# Fitting a minibinder to a staphylococcal AraC effector-binding domain

This site asks a binder to cover methionine, valine and tyrosine side chains while satisfying the polar groups around them, including glutamates and the exposed backbone of a strand. The target is an AraC effector-binding domain-containing protein from Staphylococcus, and the binder is a 91-residue miniprotein. All structures and binding outcomes here are computed, with no experimental support.

Target sequence: MEYEIKHLDTTQVIGILSKYATMQDAQQGLPQAWSNFNASDKPETLKAISNDKLQGFLGIVIPTENGMNYLIAVTSDKKSAAGLYPYTLPEGNYIVADAIGPLPYTLQKTTERLYNPDVLSDLGYQYRNAPGIELYPHGNTDADDYVAQVWVPIEN

Starting binder: SRVDDNLTGIRFYSDEDDPNIIYALLRDEDGDYYLAVFVNDGSTLYIYLYDLETGELPDVSKSVANFLEFLAFQIFRHNPDIKFVVVNEEE

The two are predicted to dock like this:
Amino acid sequence: MEYEIKHLDTTQVIGILSKYATMQDAQQGLPQAWSNFNASDKPETLKAISNDKLQGFLGIVIPTENGMNYLIAVTSDKKSAAGLYPYTLPEGNYIVADAIGPLPYTLQKTTERLYNPDVLSDLGYQYRNAPGIELYPHGNTDADDYVAQVWVPIEN
Amino acid sequence: SRVDDNLTGIRFYSDEDDPNIIYALLRDEDGDYYLAVFVNDGSTLYIYLYDLETGELPDVSKSVANFLEFLAFQIFRHNPDIKFVVVNEEE
């Protein structure tokens, strides 16, 4: 599997927050969160305020003490907006891999492959307990040549 | 016999024979090692956290159980119907 190591400076994002009390709730809720997002005016709202530091929509998987949060966001200079949740992605390193093909299948497979111990352990990287990032460039997500990215947080 | 500390130093390992089994080597804040074992039976993902010094299966706090489930979610998110079960002592 091809991958890159990328460093992300502290990055401001803003978007639609979903809170899940359990991981099972998140597994069942994430498709609905994207469906609701795509059926609303929020994609156009977020595109209008994106600073394109990362180009596309972000799916941000945030560990919490009880469950997890998921944020559908853009990078932005906006610190507040009605109905939107601001969040600061901490500085850190990531293993980044391309997920080539139509969503959601390819992203799920790429995430599973990045957590494969042969990638992390053979390369000497440790998983960092920090938000994970999914990057969805704007475009036709049903296309066979669509490219999303999975960003797995790692220790230096 | 209760694990309540943050777990760090996370290194994943595949089981050589069974693709439904993944391991994670972890450390607590005191530097003690633990082995998390994730066992996917198709409908339930069982999560065990073993103390590597004693070989025992201690109780884990709610926050540690949540963290282990979060790791499992990252690894096994492709099955939206799967249930996560952290196995405690005397299960």

Each candidate adds mutations to the template, the best binder so far, and is compared with it.

## The binder helix and its surroundings

The first candidate combines Ile22Ala, Asn66His and Asn79Tyr. Binder Ile22 rests on target Pro117, binder Asn66 hydrogen-bonds to the backbone of target Thr64 and Gly67, and binder Asn79 makes a backbone hydrogen bond to target Gln27. If these mutations are applied, predicted binding falls sharply. No reliable complex emerges, so the loss cannot be traced to any one of them.

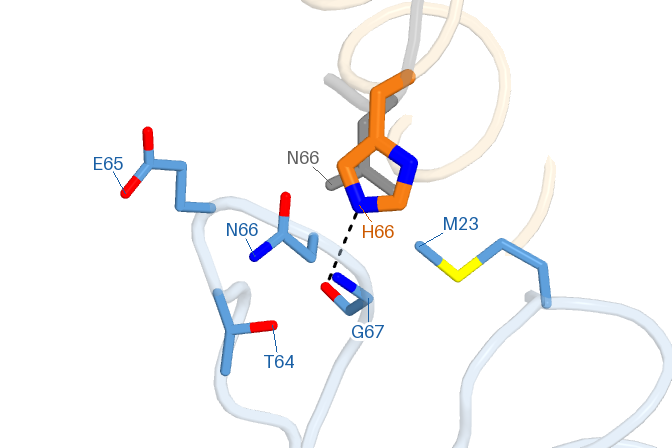
Asn66His beside target Met23 and Thr64 to Gly67, with the old side chain gray, the new one orange and target residues blue. These views use one predicted model apiece and draw its polar contacts as dashes; the text goes by what most predictions agree on, which may be fewer bonds.

Next come Leu71Met, Phe73Gly and Pro80Lys. Binder Leu71 lies against target Tyr127, binder Phe73 covers target Met23, Ala26, Gln27, Val61 and Met68, and binder Pro80 grazes target Gln27 and Gln28. In this variant, predicted recognition is much poorer, and the binder has no dependable placement. Glycine removes a broad hydrophobic contact and tends to destabilize helices, making it a plausible but unisolated cause.

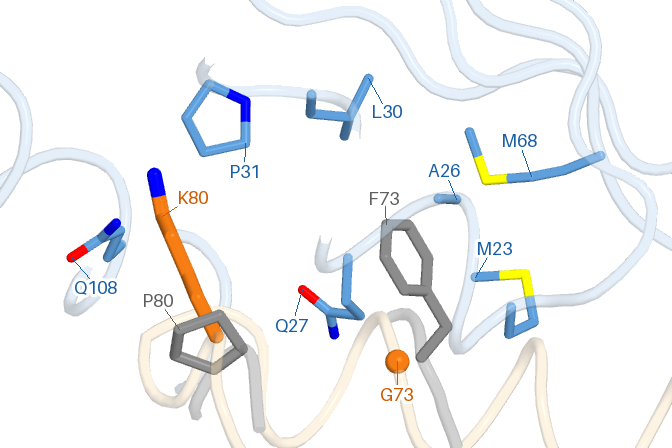
Phe73Gly and Pro80Lys near target Met23, Ala26, Gln27, Leu30 and Met68.

Another candidate carries Tyr13Ser, Phe67Lys, Leu71Arg and Arg77Gln. Binder Tyr13 skims target Pro117 and Ser121, while binder Phe67 and Leu71 meet target Asn129 and Tyr127, respectively. Binder Arg77 touches target Thr111 and forms a salt bridge with target Glu134. Introducing the set lowers predicted affinity. Binder Arg71 and Gln77 retain the packing, but the salt bridge disappears, binder Lys67 finds no steady partner, and binder Phe12 leaves target Leu120 and Tyr127. These losses apparently outweigh new hydrogen bonds elsewhere.

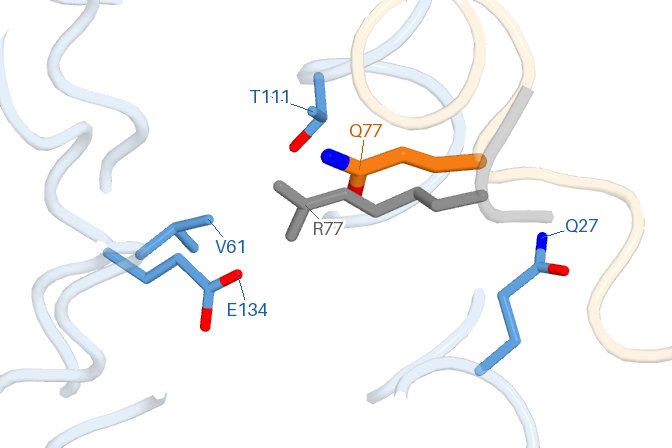
Arg77Gln with target Gln27, Val61, Thr111 and Glu134.

Tyr13Phe and Ile75Met alter the binder's marginal contact at position 13 and its packing against target Tyr115 at position 75. The prediction places this pair above the template, and both are carried forward. Binder Phe13 only brushes target Pro117, and binder Met75 lightly touches target Glu112 and Tyr115. The contacts do not explain the gain.

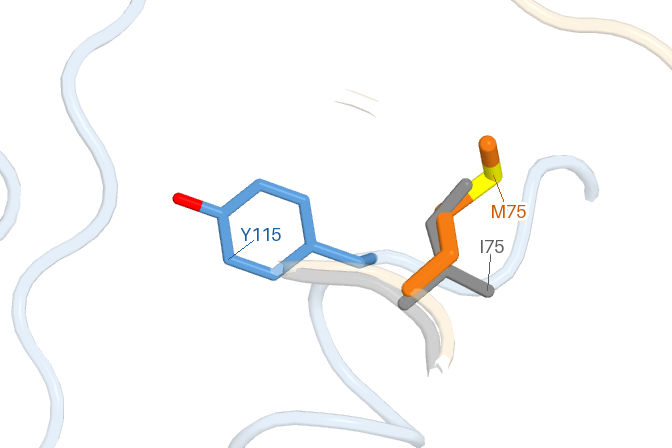
Ile75Met beside target Tyr115.

Asn66His is then tested alone. Besides its hydrogen bonds, binder Asn66 nestles against the target loop of Glu65, Asn66 and Gly67. After this mutation, the binder is predicted to hold on far more loosely than the template, with no credible bound arrangement. The bulkier imidazole probably cannot reproduce the amide's fit to the loop backbone. This mutation could by itself account for the first candidate's result.

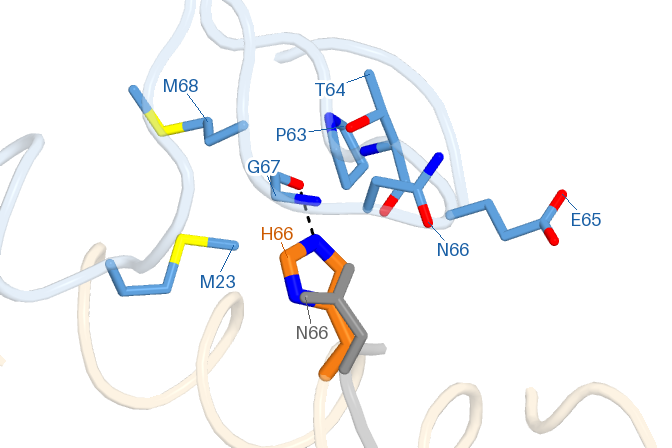
Asn66His alongside target Met23 and the stretch from Pro63 to Met68.

## The loop after the helix and the first strand

His78Thr replaces a binder residue that contacts and hydrogen-bonds to target Glu112. If it is applied, predicted binding goes up, and the candidate becomes the template. Binder Thr78 keeps a hydrogen bond to target Glu112, adds another through the backbone, and now also packs against target Tyr105, Gln108 and Lys109. The small, branched side chain seems to sit closer to this helix, offering both a methyl group and a hydroxyl.

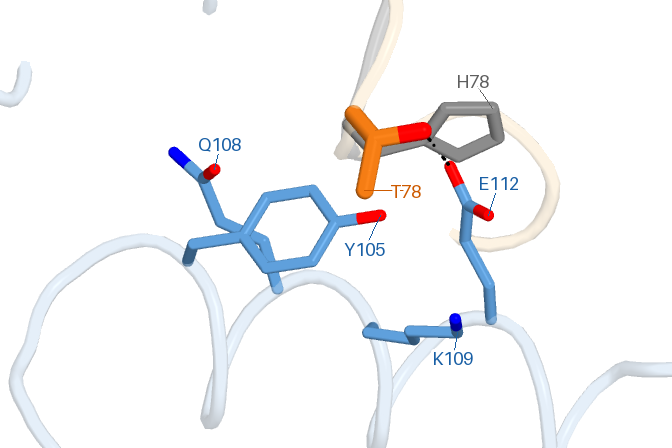
His78Thr with target Tyr105, Gln108, Lys109 and Glu112.

The following candidate combines Leu7Ile, Ile10Val, Ile22Lys and Phe76Asn. Binder Leu7 grazes target Asn129, and binder Ile10 pairs backbone to backbone with target Tyr127 and packs against it. Binder Ile22 touches target Pro117, and binder Phe76 makes a backbone hydrogen bond to target Gln27. In this variant, predicted recognition is better, and all four mutations are kept. Binder Val10 preserves the pairing, Lys22 meets target Asn116, and Asn76 retains only light contact. New backbone hydrogen bonds, from binder Ile7 to target Asn129 and from binder Pro80 to target Gln28, may explain the gain.

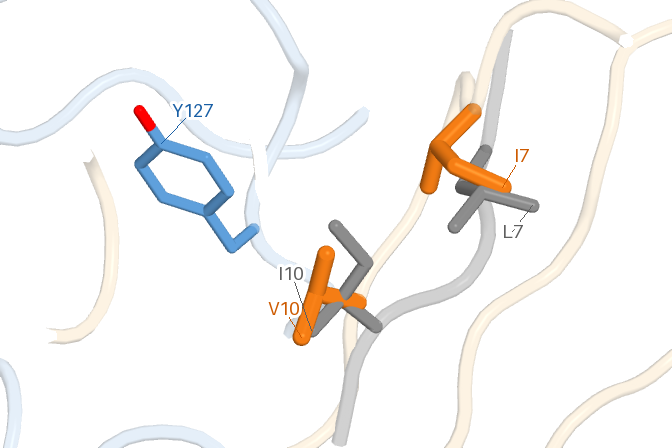
Ile10Val and Leu7Ile, shown with target Tyr127.

Arg11Tyr, Glu69Arg and Thr78Asn come next. Binder Arg11 skims target Ser121 and Gln126, binder Glu69 skims target Met23, and binder Thr78 has the helix contacts just described. Introducing the three reduces predicted affinity. Binder Tyr11 remains peripheral and Arg69 packs against target Met23. Binder Asn78 keeps target Tyr105, Lys109 and a backbone hydrogen bond to Glu112, but gives up its other contacts, and binder Pro80 loses its hydrogen bond. A poorer fit of this loop is a likely contributor.

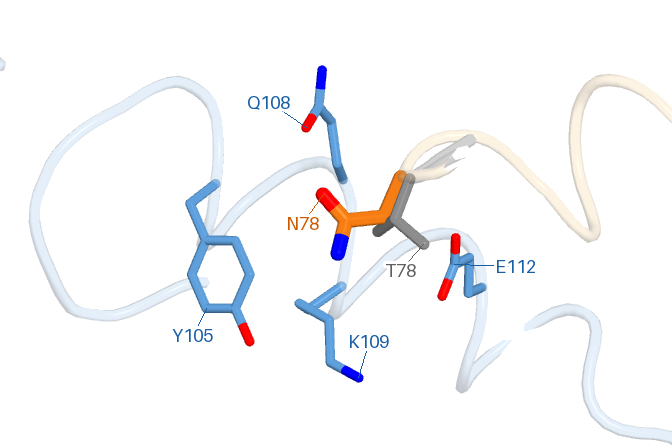
Thr78Asn with target Tyr105, Gln108, Lys109 and Glu112.

## The strand pairing and the aromatic contacts

Thr8Tyr and Phe67Asn change two neighbors of target Asn129: binder Thr8 pairs with its backbone, and binder Phe67 lies against it and target Tyr127. The prediction ranks this candidate below the template. Binder Tyr8 reaches target Arg128 and Glu155, and binder Asn67 hydrogen-bonds to target Asn129. Backbone bonding to target Tyr127 passes from binder Val10 to Gly9, and binder Ile7 loses its bond, suggesting a slip into a less favorable strand register.

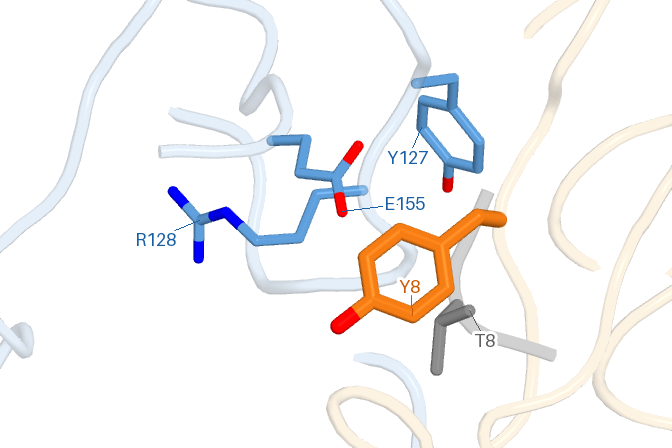
Thr8Tyr near target Tyr127, Arg128 and Glu155, with the old binder laid onto the new pose.

Lys22Tyr and Met75Trp add aromatic rings to the binder. In the template, binder Lys22 touches target Asn116, while binder Met75 packs against target Tyr115 and makes a backbone hydrogen bond to Asn116. After these mutations, the predicted hold is looser. Binder Tyr22 meets target Pro117, and binder Trp75 contacts target Tyr115 and hydrogen-bonds to its backbone. Binder Phe84 leaves target Gln27, although binder Asn76 gains a bond there. The added bulk may shift the binder, but the contacts give no clear cause.

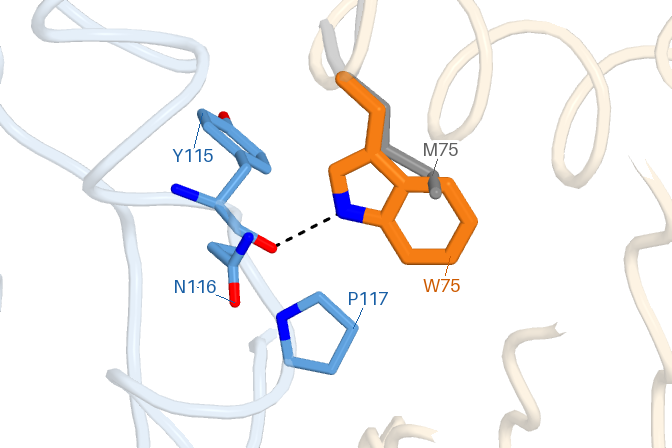
Met75Trp beside target Tyr115, Asn116 and Pro117.

Gly9Ala, Arg77Trp and Phe84Leu are applied together. Binder Gly9 grazes target Gln126 and Tyr127, binder Arg77 contacts target Gln108, Thr111 and Glu134, and binder Phe84 covers target Met23 and Gln27. With these mutations, predicted binding drops steeply. Binder Ala9 packs against target Tyr127, but Trp77 has no stable partner, Leu84 makes only glancing contact, and Ile7 and Val10 lose their backbone bonds. As with glutamine at position 77, the missing salt bridge probably contributes, here compounded by disrupted strand pairing.

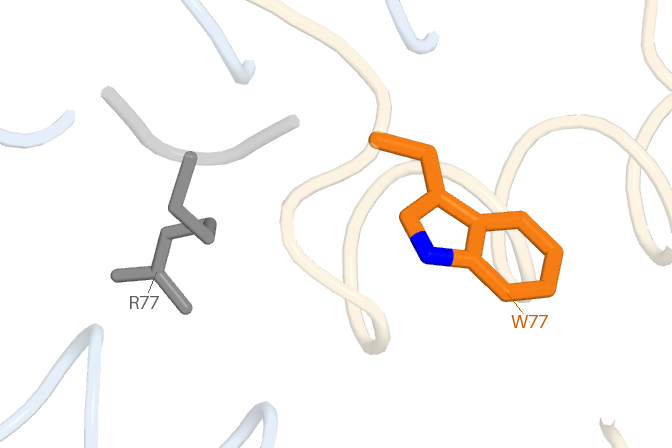
Arg77Trp, with the old binder laid onto the new pose and no target residue close enough to draw.

Phe70Tyr adds a hydroxyl to the binder ring that sits on target Met23, Val61, Pro63 and Met68. In this variant, predicted recognition is essentially unchanged, and the template stays. Binder Tyr70 contacts the same residues, so the ring appears to do the work while the hydroxyl is merely tolerated.

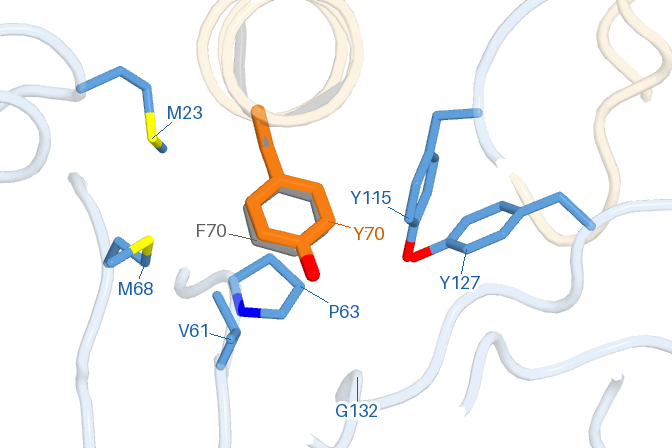
Phe70Tyr among target Met23, Val61, Pro63, Met68, Tyr115 and Tyr127.

## The strand edge and the helix end

The next candidate carries Ile7Ser, Val10Leu, Phe12Tyr and Pro80Ser. Binder Ile7, Val10 and Pro80 make backbone hydrogen bonds to target Asn129, Tyr127 and Gln28, respectively. Binder Phe12 packs among target Tyr115, Leu120 and Tyr127, with a backbone bond to Ser121. Introducing these mutations weakens predicted affinity. All three new residues at the start of the binder lose steady contact, and binder Ser80 just brushes target Gln27. Replacing β-branched residues, which favor extended backbones, may loosen the strand, although the mutations cannot be separated.

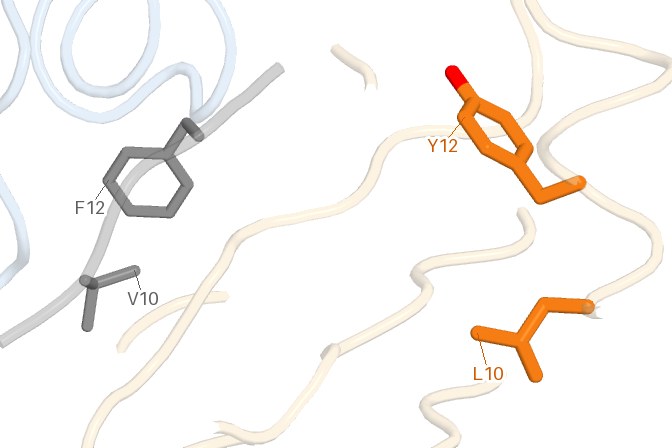
Phe12Tyr and Val10Leu, with the old binder laid onto the new pose and no target residue near enough to draw.

Asn6Lys, Gly9Thr and Arg11Tyr act on the same segment. Binder Asn6 has no steady partner, Gly9 skims target Gln126 and Tyr127, and Arg11 skims target Ser121 and Gln126. The prediction places this candidate above the template, which it replaces. Binder Thr9 hydrogen-bonds to target Gln126 and packs against it and Glu155. Binder Tyr11 rests on target Ser121 and Gln126, while Lys6 grazes target Asn129. Side chains now seem to reinforce the backbone pairing. Arg11Tyr also appeared in a weaker candidate, so any benefit from it likely depends on the accompanying mutations.

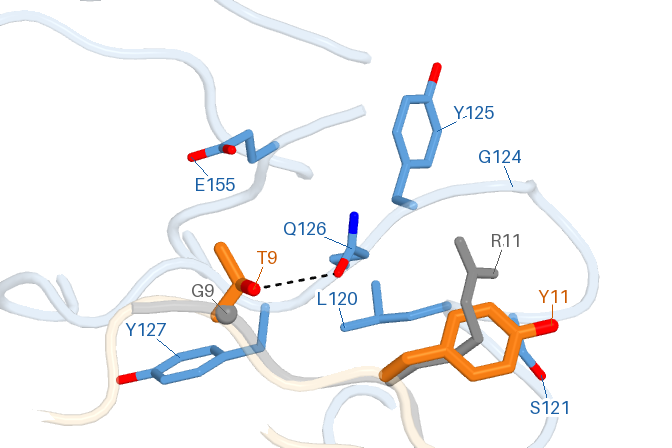
Arg11Tyr and Gly9Thr with target Ser121, Gln126, Tyr127 and Glu155.

Asp5Lys, Tyr11Gln, Met75Arg and Asn76Met follow. Binder Asp5 has no steady contact, Tyr11 rests on target Ser121 and Gln126, Met75 lies against target Tyr115, and Asn76 brushes target Glu112. After these mutations, the binder is predicted to hold on much more loosely, and no trustworthy complex results. Placing a charge against target Tyr115 or removing the binder's Tyr11 ring could be responsible, but neither is tested alone.

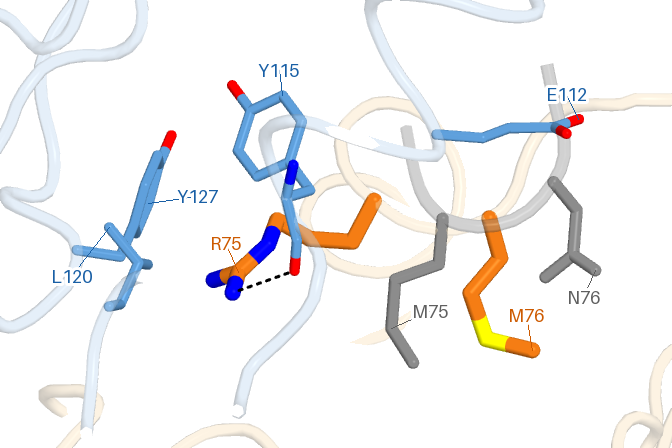
Met75Arg and Asn76Met near target Glu112, Tyr115, Leu120 and Tyr127.

## The complete interface

The best design carries Asn6Lys, Leu7Ile, Gly9Thr, Ile10Val, Arg11Tyr, Tyr13Phe, Ile22Lys, Ile75Met, Phe76Asn and His78Thr. Its predicted binding is far better than that of the starting binder, and its interface is modelled with confidence.

Final binder: SRVDDKITTVYFFSDEDDPNIKYALLRDEDGDYYLAVFVNDGSTLYIYLYDLETGELPDVSKSVANFLEFLAFQMNRTNPDIKFVVVNEEE

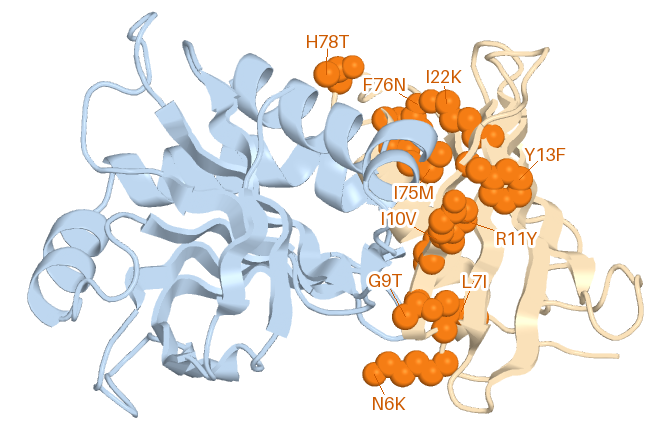
The final complex, with the target pale blue, the binder pale orange and side chains that differ from the start as orange spheres.

The predictions favor a binder strand paired with target Tyr127 and Asn129, with β-branched residues at binder positions 7 to 10 and Phe12 against target Tyr115, Leu120 and Tyr127. On the binder helix, they favor Asn66 for the target loop backbone, phenylalanine or tyrosine at 70 and phenylalanine at 73 over target Met23 and Met68, and nonpolar residues at 67, 71 and 75. Beyond the helix, they favor binder Arg77 opposite target Glu134 and the compact Thr78 beside target Glu112.

Only the preferences at binder positions 66, 70 and 78 rest on single mutations. The clearest thing to avoid is histidine at 66. Grouped mutations also argue against glycine at 73, tryptophan or arginine at 75, loss of the salt bridge at 77, and changes that unseat the strand pairing.